How does a protein grip a surface that is greasy and charged at the same time? That was the problem posed by this site on Cys-tRNA(Pro)/Cys-tRNA(Cys) deacylase, where leucines and alanines lay among aspartates, an arginine and accessible stretches of backbone. A binder had to cover the hydrocarbon without stranding the polar groups beside it. All the structures and binding outcomes that follow came from computational prediction, and none from experiment.

The target sequence was: MAKKGGARGGRGPSAGGGPTTAATMALAAAGVQFTPHSYVHDDSVTDFGAEAARELGLPAERVFKTLMVETDAGLGVGIVPVSDQLDLKALAASLGAKKAAMADRALAERKSGYVVGGISPIGQKTPVATVLDDSALAFDTILVSGGRRGFDVELAPTDLLRVVGGHAAPIRRAR

The starting binder, a nanobody of 113 residues, was: DVQLQASGGGSVQAGGSLRLSCVASQNISDFQFIGWYRQVPGSQRERVALIYDGKTYYAGSVEGRFTISRDNAKNSIYLQMNNLKPEDSAVYYCRAYSRSEYWGQGTQVTVSS

Predicted structure:
């Protein structure tokens, strides 16, 4: 490691604000700086990503949704902009799998430890192979679910990759 | 344990150029990503440039003026900085990541008007 006390990115674990979730605890434990974003979730809305971008007043391309898939090699996660769709074939290839399908709600909630609409890629109950769409790398920071509906965390995409042990690849397709 | 040694900072007038270098103690071809970051006192460290999987990414404030590159044979990462502005004054840090995160010690860039 470069010298302790050297030029490490990020601040201490208490970035302040927002609820405590498995995701925020994992970020704090990793020493990752993040900004919490909260908004009032409308229970009648089911397009959670579009709601987040709209309510936070942020470009949809910078807000990312977390999608769990089943592959022939096990569960995986794809993280794509809310403005786009997950390319299941591209995700499977990126994971070294032959095929992928969207995980059903019950499986996604059980394995992640979160509720649909609030599934974070961070702090999942069971570690899962994770791919971030490479469009994220164009931004200084991106937003992903913070682990509850109406709660996002904003962080650097390379810090996200480090925390989840994932990699970036082109896994989106246009809506 | 990987060590990153940054150099090439200095003072320059606005409009000038500098080239930063960062030499790794072992093979840089094994890193998942490499990049340059900068920090002014009292602010968060911000990304300046990144190489990921052969593609380059830049902060909007430096796009078109800065170029990140690497030379795997020399285990070196570079940042060519052209048309420097006073707002570019900062300590510049190189970063590399694979299974662990490594940072250089920083090199000061000062741009005077």
């Amino acid at each position: 490691m470069a010298k302790k006390g050297g030029a490490r990115g990020g601040r201490g674990p208490s970035a302040g604000g927002g609820p405590t979730t498995a995701a925020t605890m994992a970020l704090a434990a990793a020493g990752v700086q993040f900004t919490p974003h909260s908004y009032v979730h409308d229970d009648s809305v089911t397009d959670f990503g579009a709601e987040a971008a709209r309510e936070l007043g942020l470009p949809a391309e910078r807000v990312f949704k977390t999608l769990m898939v089943e592959t022939d090699a096990g569960l995986g996660v794809g993280i794509v902009p809310v403005s786009d769709q997950l390319d299941l074939k591209a995700l499977a290839a990126s994971l070294g799998a032959k095929k992928a399908a969207m995980a059903d709600r019950a499986l996604a909630e059980r394995k992640s430890g979160y509720v649909v609409g609030g599934i974070s890629p961070i702090g999942q109950k069971t570690p899962v192979a994770t791919v971030l769409d490479d469009s994220a790398l164009a931004f200084d920071t991106i937003l992903v679910s913070g682990g509850r509906r109406g709660f996002d965390v904003e962080l650097a995409p390379t810090d996200l990759l480090r925390v989840v042990g994932g990699h970036a690849a082109p896994i989106r397709r246009a809506r | 344990d990987v060590q990153l040694q940054a150099s090439g900072g200095g003072s320059v007038q606005a409009g000038g150029s500098l080239r930063l270098s960062c030499v790794a103690s072992q093979n840089i071809s094994d890193f998942q990503f490499i990049g340059w970051y900068r920090q002014v006192p009292g602010s968060q460290r911000e990304r300046v440039a990144l190489i990921y999987d052969g593609k380059t990414y830049y902060a909007g404030s430096v796009e078109g003026r800065f170029t990140i590159s690497r030379d795997n044979a020399k285990n070196s990462i570079y940042l060519q900085m052209n048309n420097l502005k006073p707002e570019d004054s900062a300590v510049y840090y190189c970063r590399a990541y694979s299974r662990s995160e490594y940072w250089g010690q920083g090199t000061q860039v000062t741009v005077s008007s």

Numbering ran sequentially along each chain, with no antibody scheme applied. In the starting model, the nanobody's CDR2 covered target L137, its CDR3 faced target D159 and R162, and its framework residues Y37 and R47 hydrogen-bonded to target T158 and the L137 backbone, respectively. Each variant was compared with the parent sequence, meaning the best design up to that point.

We began with F33I in CDR1, and predicted affinity fell sharply. The phenylalanine had rested against target T158, and with isoleucine the model found no reliable binding arrangement. A shorter, branched side chain may have been unable to replace the flat ring in this setting, so the parent sequence stayed.

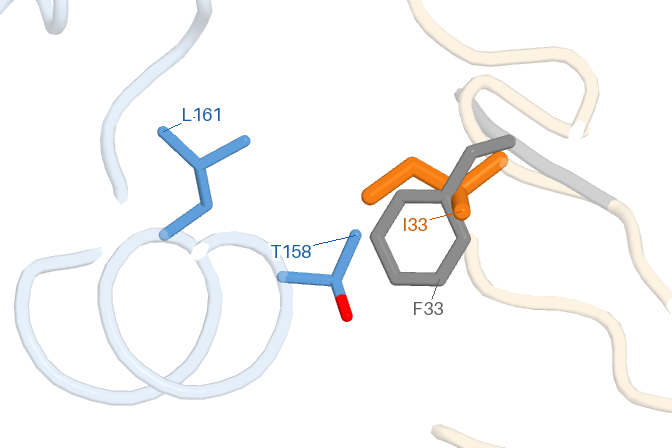
F33I laid onto the parent's pose near target T158 and L161, with the old side chain gray, the new one orange and target residues blue. The close-ups each come from a single predicted structure, whose polar contacts are dashed; some don't hold up in repeat predictions, and the text doesn't count them.

Y57M, in CDR2, was expected to reduce affinity greatly. The tyrosine had lain across target L137 and A138, whereas the methionine variant could not be placed with confidence. Methionine is hydrophobic too, so the result suggested that greasiness alone was insufficient, and that the tyrosine's particular shape or chemistry mattered.

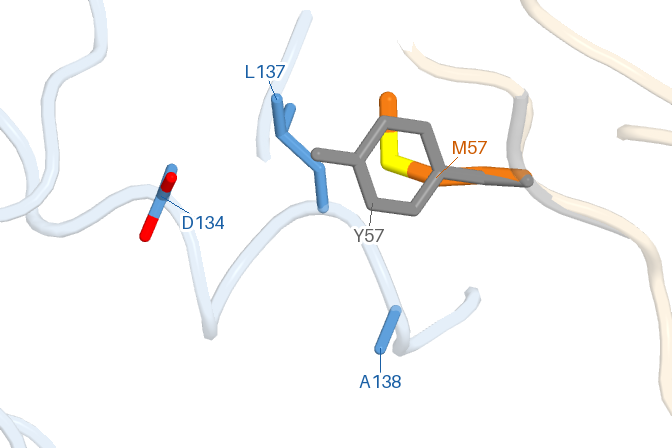
Y57M laid onto the parent's pose beside target D134, L137 and A138.

The next variant combined L50A, Y52W and Y57L in CDR2 with R95Y in CDR3, and it came out far behind in the prediction. Binder L50, Y52 and Y57 had all touched target L137, with Y52 also reaching L161 and hydrogen-bonding to the A168 backbone. Binder R95 had formed a salt bridge with target D159 and a hydrogen bond with T158. The mutations reshaped the hydrophobic cover and removed a positive charge at once, so the loss of a dependable pose could not be traced to any one of them.

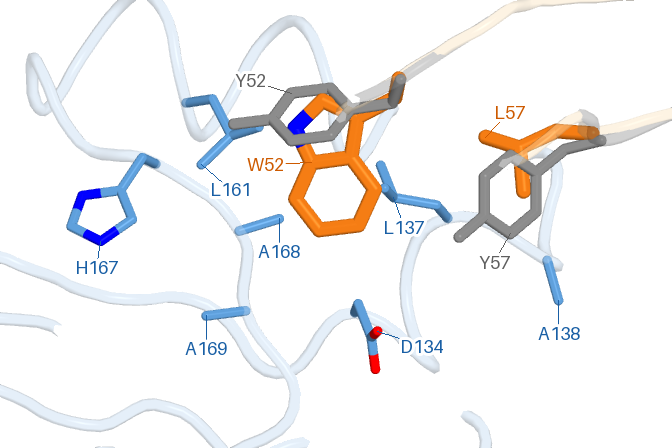
Y52W and Y57L laid onto the parent's pose, with target residues including L137, A138, L161 and A168.

For Y52F with Y57E, both in CDR2, the predicted effect was strongly negative. No convincing complex emerged. Phenylalanine kept the ring at binder position 52 but lacked the hydroxyl, a likely partner for the target's A168 backbone. Glutamate put a charge where a ring had covered target L137 and A138, not far from acidic D134. Either change could have been costly.

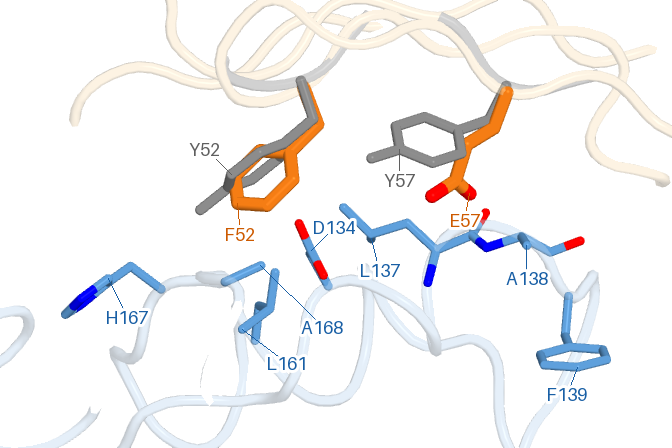
Y52F and Y57E laid onto the parent's pose near target D134, L137, A138 and A168.

Then came F33Y in CDR1, L50Y and Y57F in CDR2, and Y102N in CDR3, and predicted affinity dropped steeply. Binder L50 had sat against target L137 and T158, where a tyrosine might have been too bulky. The mutations at positions 33 and 57 respectively added and removed a hydroxyl on a contacting ring, while Y102 had made no lasting contact. The docking became uncertain, and crowding was only one possible cause.

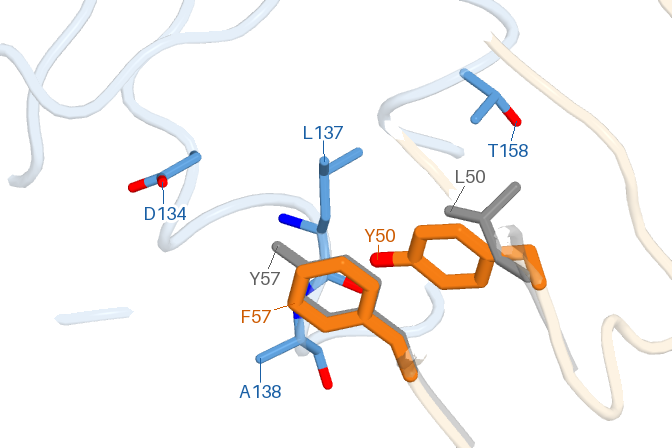
L50Y and Y57F laid onto the parent's pose beside target D134, L137, A138 and T158.

A variant with Q32N and F33S in CDR1, Y52M in CDR2 and E101W in CDR3 also landed far behind in the prediction, without a trustworthy pose. Binder Q32 had hydrogen-bonded to the backbone of target G166, and asparagine had less reach. The rings at 33 and 52 were gone, and tryptophan could not reproduce the salt bridge from E101 to target R162. The damage may have been spread across all three loops.

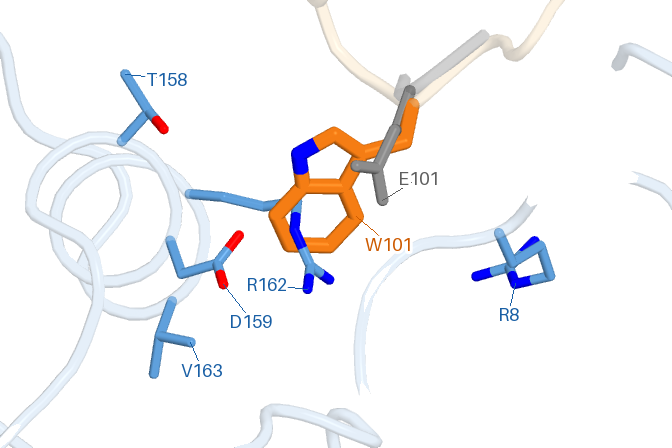
E101W laid onto the parent's pose near target T158, D159 and R162.

G54D, in CDR2, was expected to enhance affinity. Neither the glycine nor the aspartate made a persistent contact with the target, so the contacts did not explain the gain. Replacing glycine can restrict a loop's motion, although that remained a conjecture here. This variant became the parent sequence.

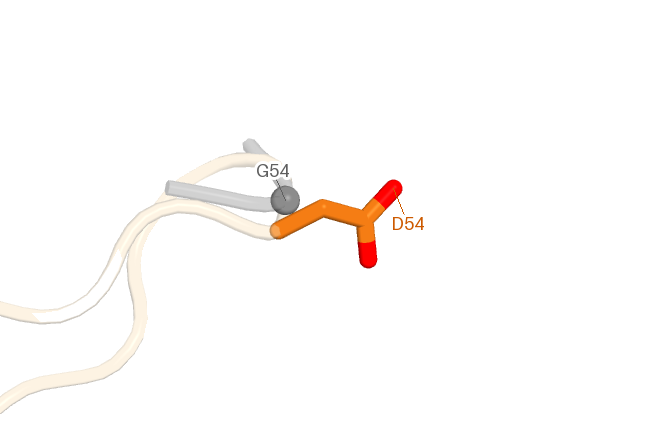
G54D, with no target residue close enough to be drawn.

On that background, F33T in CDR1 together with Y52Q, D53R and A59K in CDR2 had a large negative predicted effect. Smaller polar side chains replaced the rings that had met target T158, L137 and L161. Binder D53 and A59 had only grazed target A168 and D140, respectively, and both positions now carried a positive charge. The model could not settle on a complex, perhaps because so much hydrophobic surface had been removed.

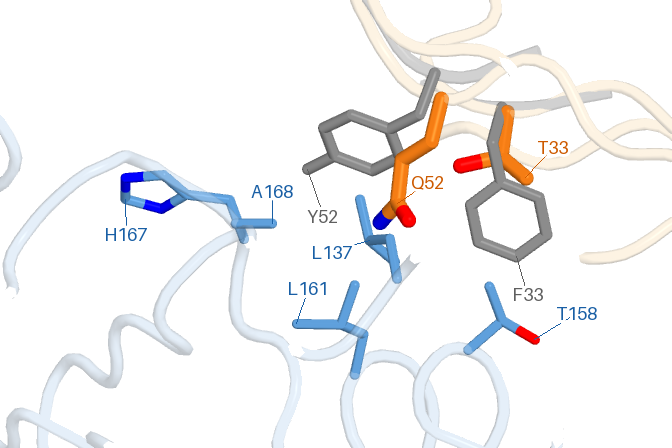
Y52Q and F33T laid onto the parent's pose near target L137, T158, L161 and A168.

With I34A in CDR1 and S100N in CDR3, predicted affinity rose. Neither position touched the target consistently, before or after. Elsewhere, binder L50 made steadier contact with target L137, while framework Q44 lost a hydrogen bond and close contact that it had in the parent with target Q33. The benefit may have come indirectly, through how the loops sat, and could not be assigned to either mutation. Both were carried forward alongside G54D.

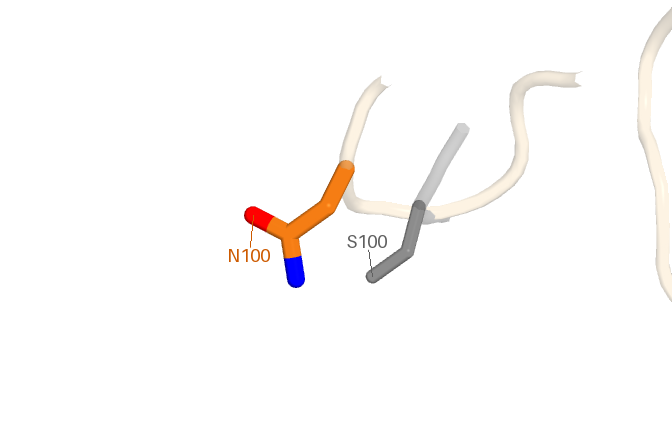
S100N, with no target residue near enough to appear.

L50T in CDR2, paired with Y97I in CDR3, was expected to reduce affinity substantially. Binder L50 had touched target L137 and T158, and threonine offered less hydrocarbon and a hydroxyl needing a partner. The Y97 ring had leaned on target R162, and isoleucine had no comparable flat face. Either loss might explain why no reliable pose was found.

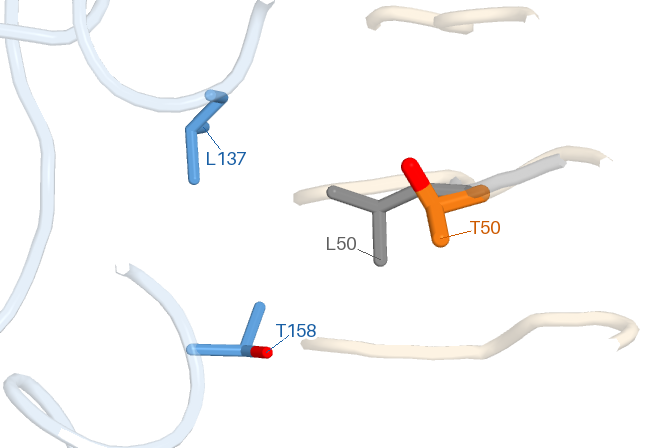
L50T laid onto the parent's pose beside target L137 and T158.

Y52I alone, in CDR2, sent predicted affinity far down and left the binding arrangement unresolved. Here the loss could be assigned to position 52 itself. Tyrosine had combined contact with target L137, L161 and A168 with a hydrogen bond to the A168 backbone. Isoleucine presumably lacked the reach for that job, and it had no polar tip.

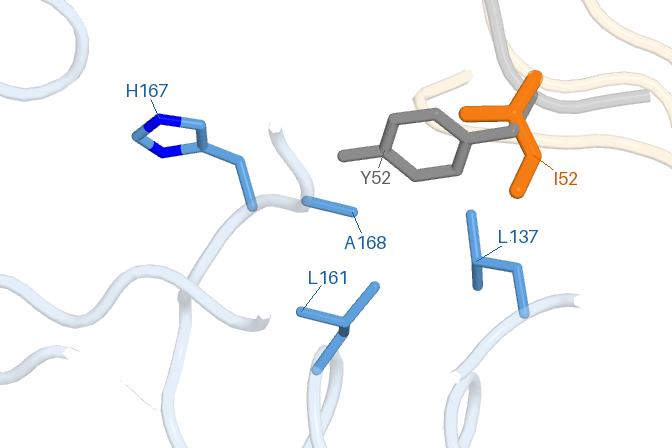
Y52I laid onto the parent's pose among target L137, L161, H167 and A168.

Next, F33Y in CDR1, L50I and Y57Q in CDR2, and Y97H in CDR3 came out well behind in the prediction, by a wide margin. Several of these looked conservative, yet each altered a contacting side chain. Isoleucine moved the branch point next to target L137 and T158, glutamine removed the ring over L137 and A138, histidine offered R162 a smaller ring, and tyrosine added a hydroxyl near T158. The resulting model was too uncertain to show which mattered.

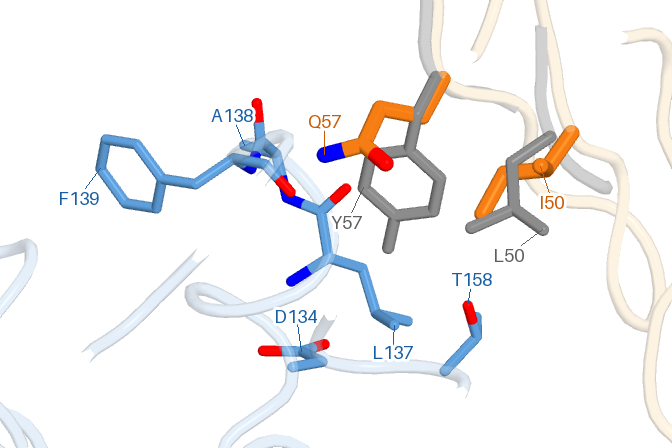
Y57Q and L50I laid onto the parent's pose near target L137, A138 and T158.

For S29L and F33I in CDR1, D53G in CDR2 and E101D in CDR3, the predicted effect was positive. The pose shifted, and binder I33 met target L137 where F33 had met T158. Binder D101 kept the salt bridge to target R162 without the close approach to D159 that glutamate had made, plausibly easing repulsion. Positions 29 and 53 stayed out of steady contact.

The shift reached other residues too. Binder Q32 moved its backbone hydrogen bond from target G166 to A168, and Q44 regained its bond to target Q33. Binder Y52 gave up its bond to the A168 backbone, and L50 left T158. Recall that F33I alone had fared badly: its effect evidently depended on the surrounding sequence, perhaps through the pose. No mutation could take sole credit, and all four entered the parent sequence.

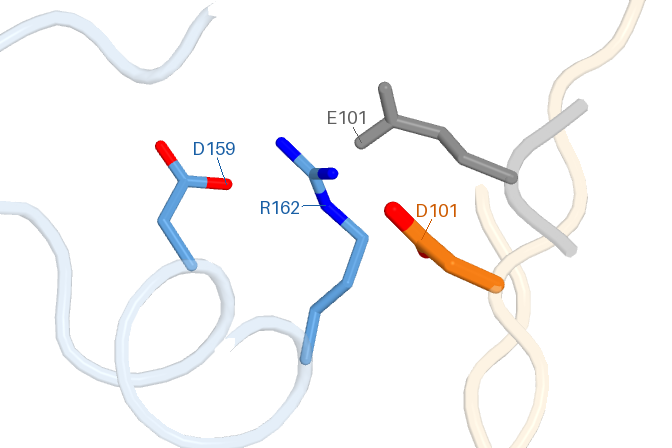
E101D beside target D159 and R162.

Combining L50E in CDR2 with R95G, Y97F and D101S in CDR3 made predicted affinity fall a long way. Glutamate brought a charge to the position facing target L137, while glycine and serine removed the salt bridges to D159 and R162. In this parent, binder Y97 had hydrogen-bonded to the backbone of target L161 and G166, probably through the hydroxyl that phenylalanine lacks. These losses together may explain why no credible complex remained.

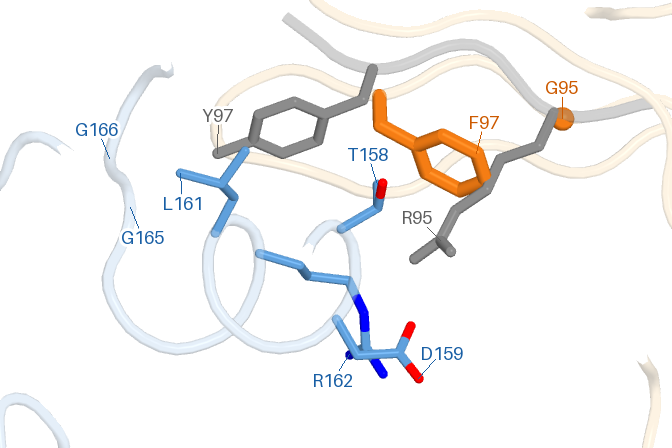
Y97F and R95G laid onto the parent's pose near target D159, L161, R162 and G166.

Y52N in CDR2 with Y97R in CDR3 was expected to reduce affinity greatly. This time the model did yield contacts to inspect. Binder N52 still touched target L137 and bonded to the A168 backbone, but it lost the parent tyrosine's hydrogen bond to D134 and its snug fit against D134 and A168. Binder R97 kept the backbone bonds to target L161 and G166 and the contact with L161, but no longer lay against T158 or R162.

Elsewhere, binder Q32 traded target A168 for H167 and Q44 loosened from target Q33, while binder K55 gained a salt bridge to D134 and R95 a hydrogen bond to T158. Ample polar contacts apparently could not make up for the surface that the rings had covered, and the parent sequence stayed.

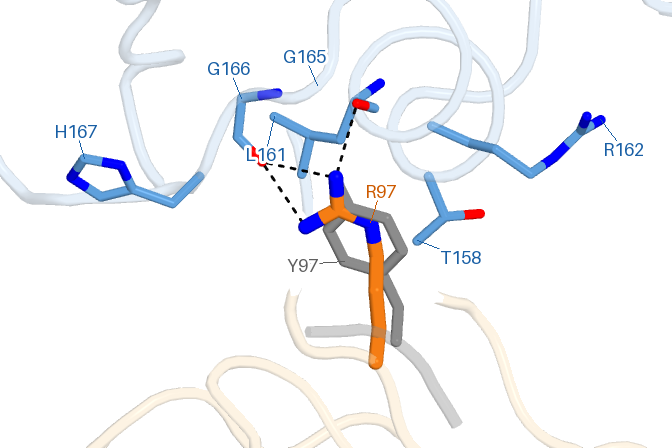
Y97R among target residues including T158, L161, R162 and G166.

The best design overall therefore carried S29L, F33I, I34A, D53G, G54D, S100N and E101D. It came out far ahead of the start in the prediction, with a confidently modelled interface.

Its sequence was: DVQLQASGGGSVQAGGSLRLSCVASQNILDFQIAGWYRQVPGSQRERVALIYGDKTYYAGSVEGRFTISRDNAKNSIYLQMNNLKPEDSAVYYCRAYSRNDYWGQGTQVTVSS

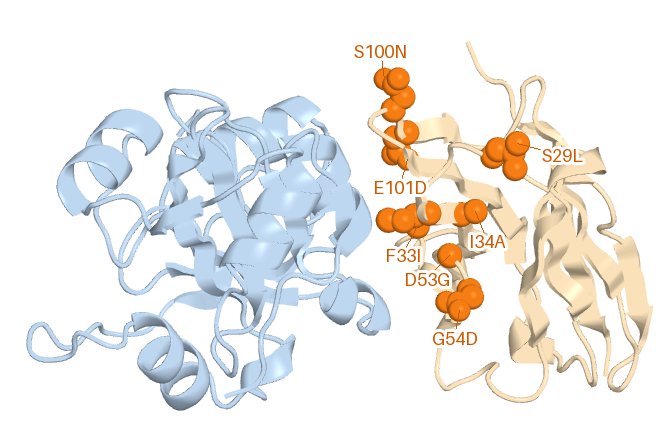
The whole final complex, with the target pale blue, the binder pale orange and side chains that differ from the start as orange spheres.

So what did this target want? The predictions favored a hydrophobic cover over target L137, supplied by binder I33, L50, Y52 and Y57. The clearest evidence was for the tyrosines at 52 and 57, where an isoleucine and a methionine, respectively, each sufficed to lower predicted affinity sharply. Isoleucine at 33 was favored only with accompanying mutations and a shifted pose.

Beside that patch, the preferred design matched charges, with binder R47 against target D140, R95 against D159 and a short acid, D101, against R162. Binder Y97 covered target T158, L161 and R162 while bonding to the backbone, and binder Q32 and R99 bonded to the backbone at A168 and G165, respectively. Support for these choices came from the modelled contacts and combined mutations, so it was less direct.

The predictions argued against replacing the contacting tyrosines, and more tentatively against putting charges or small polar groups over the leucine patch or removing the salt bridges. They favored preserving that core while varying nearby loop positions that made no steady contact with the target.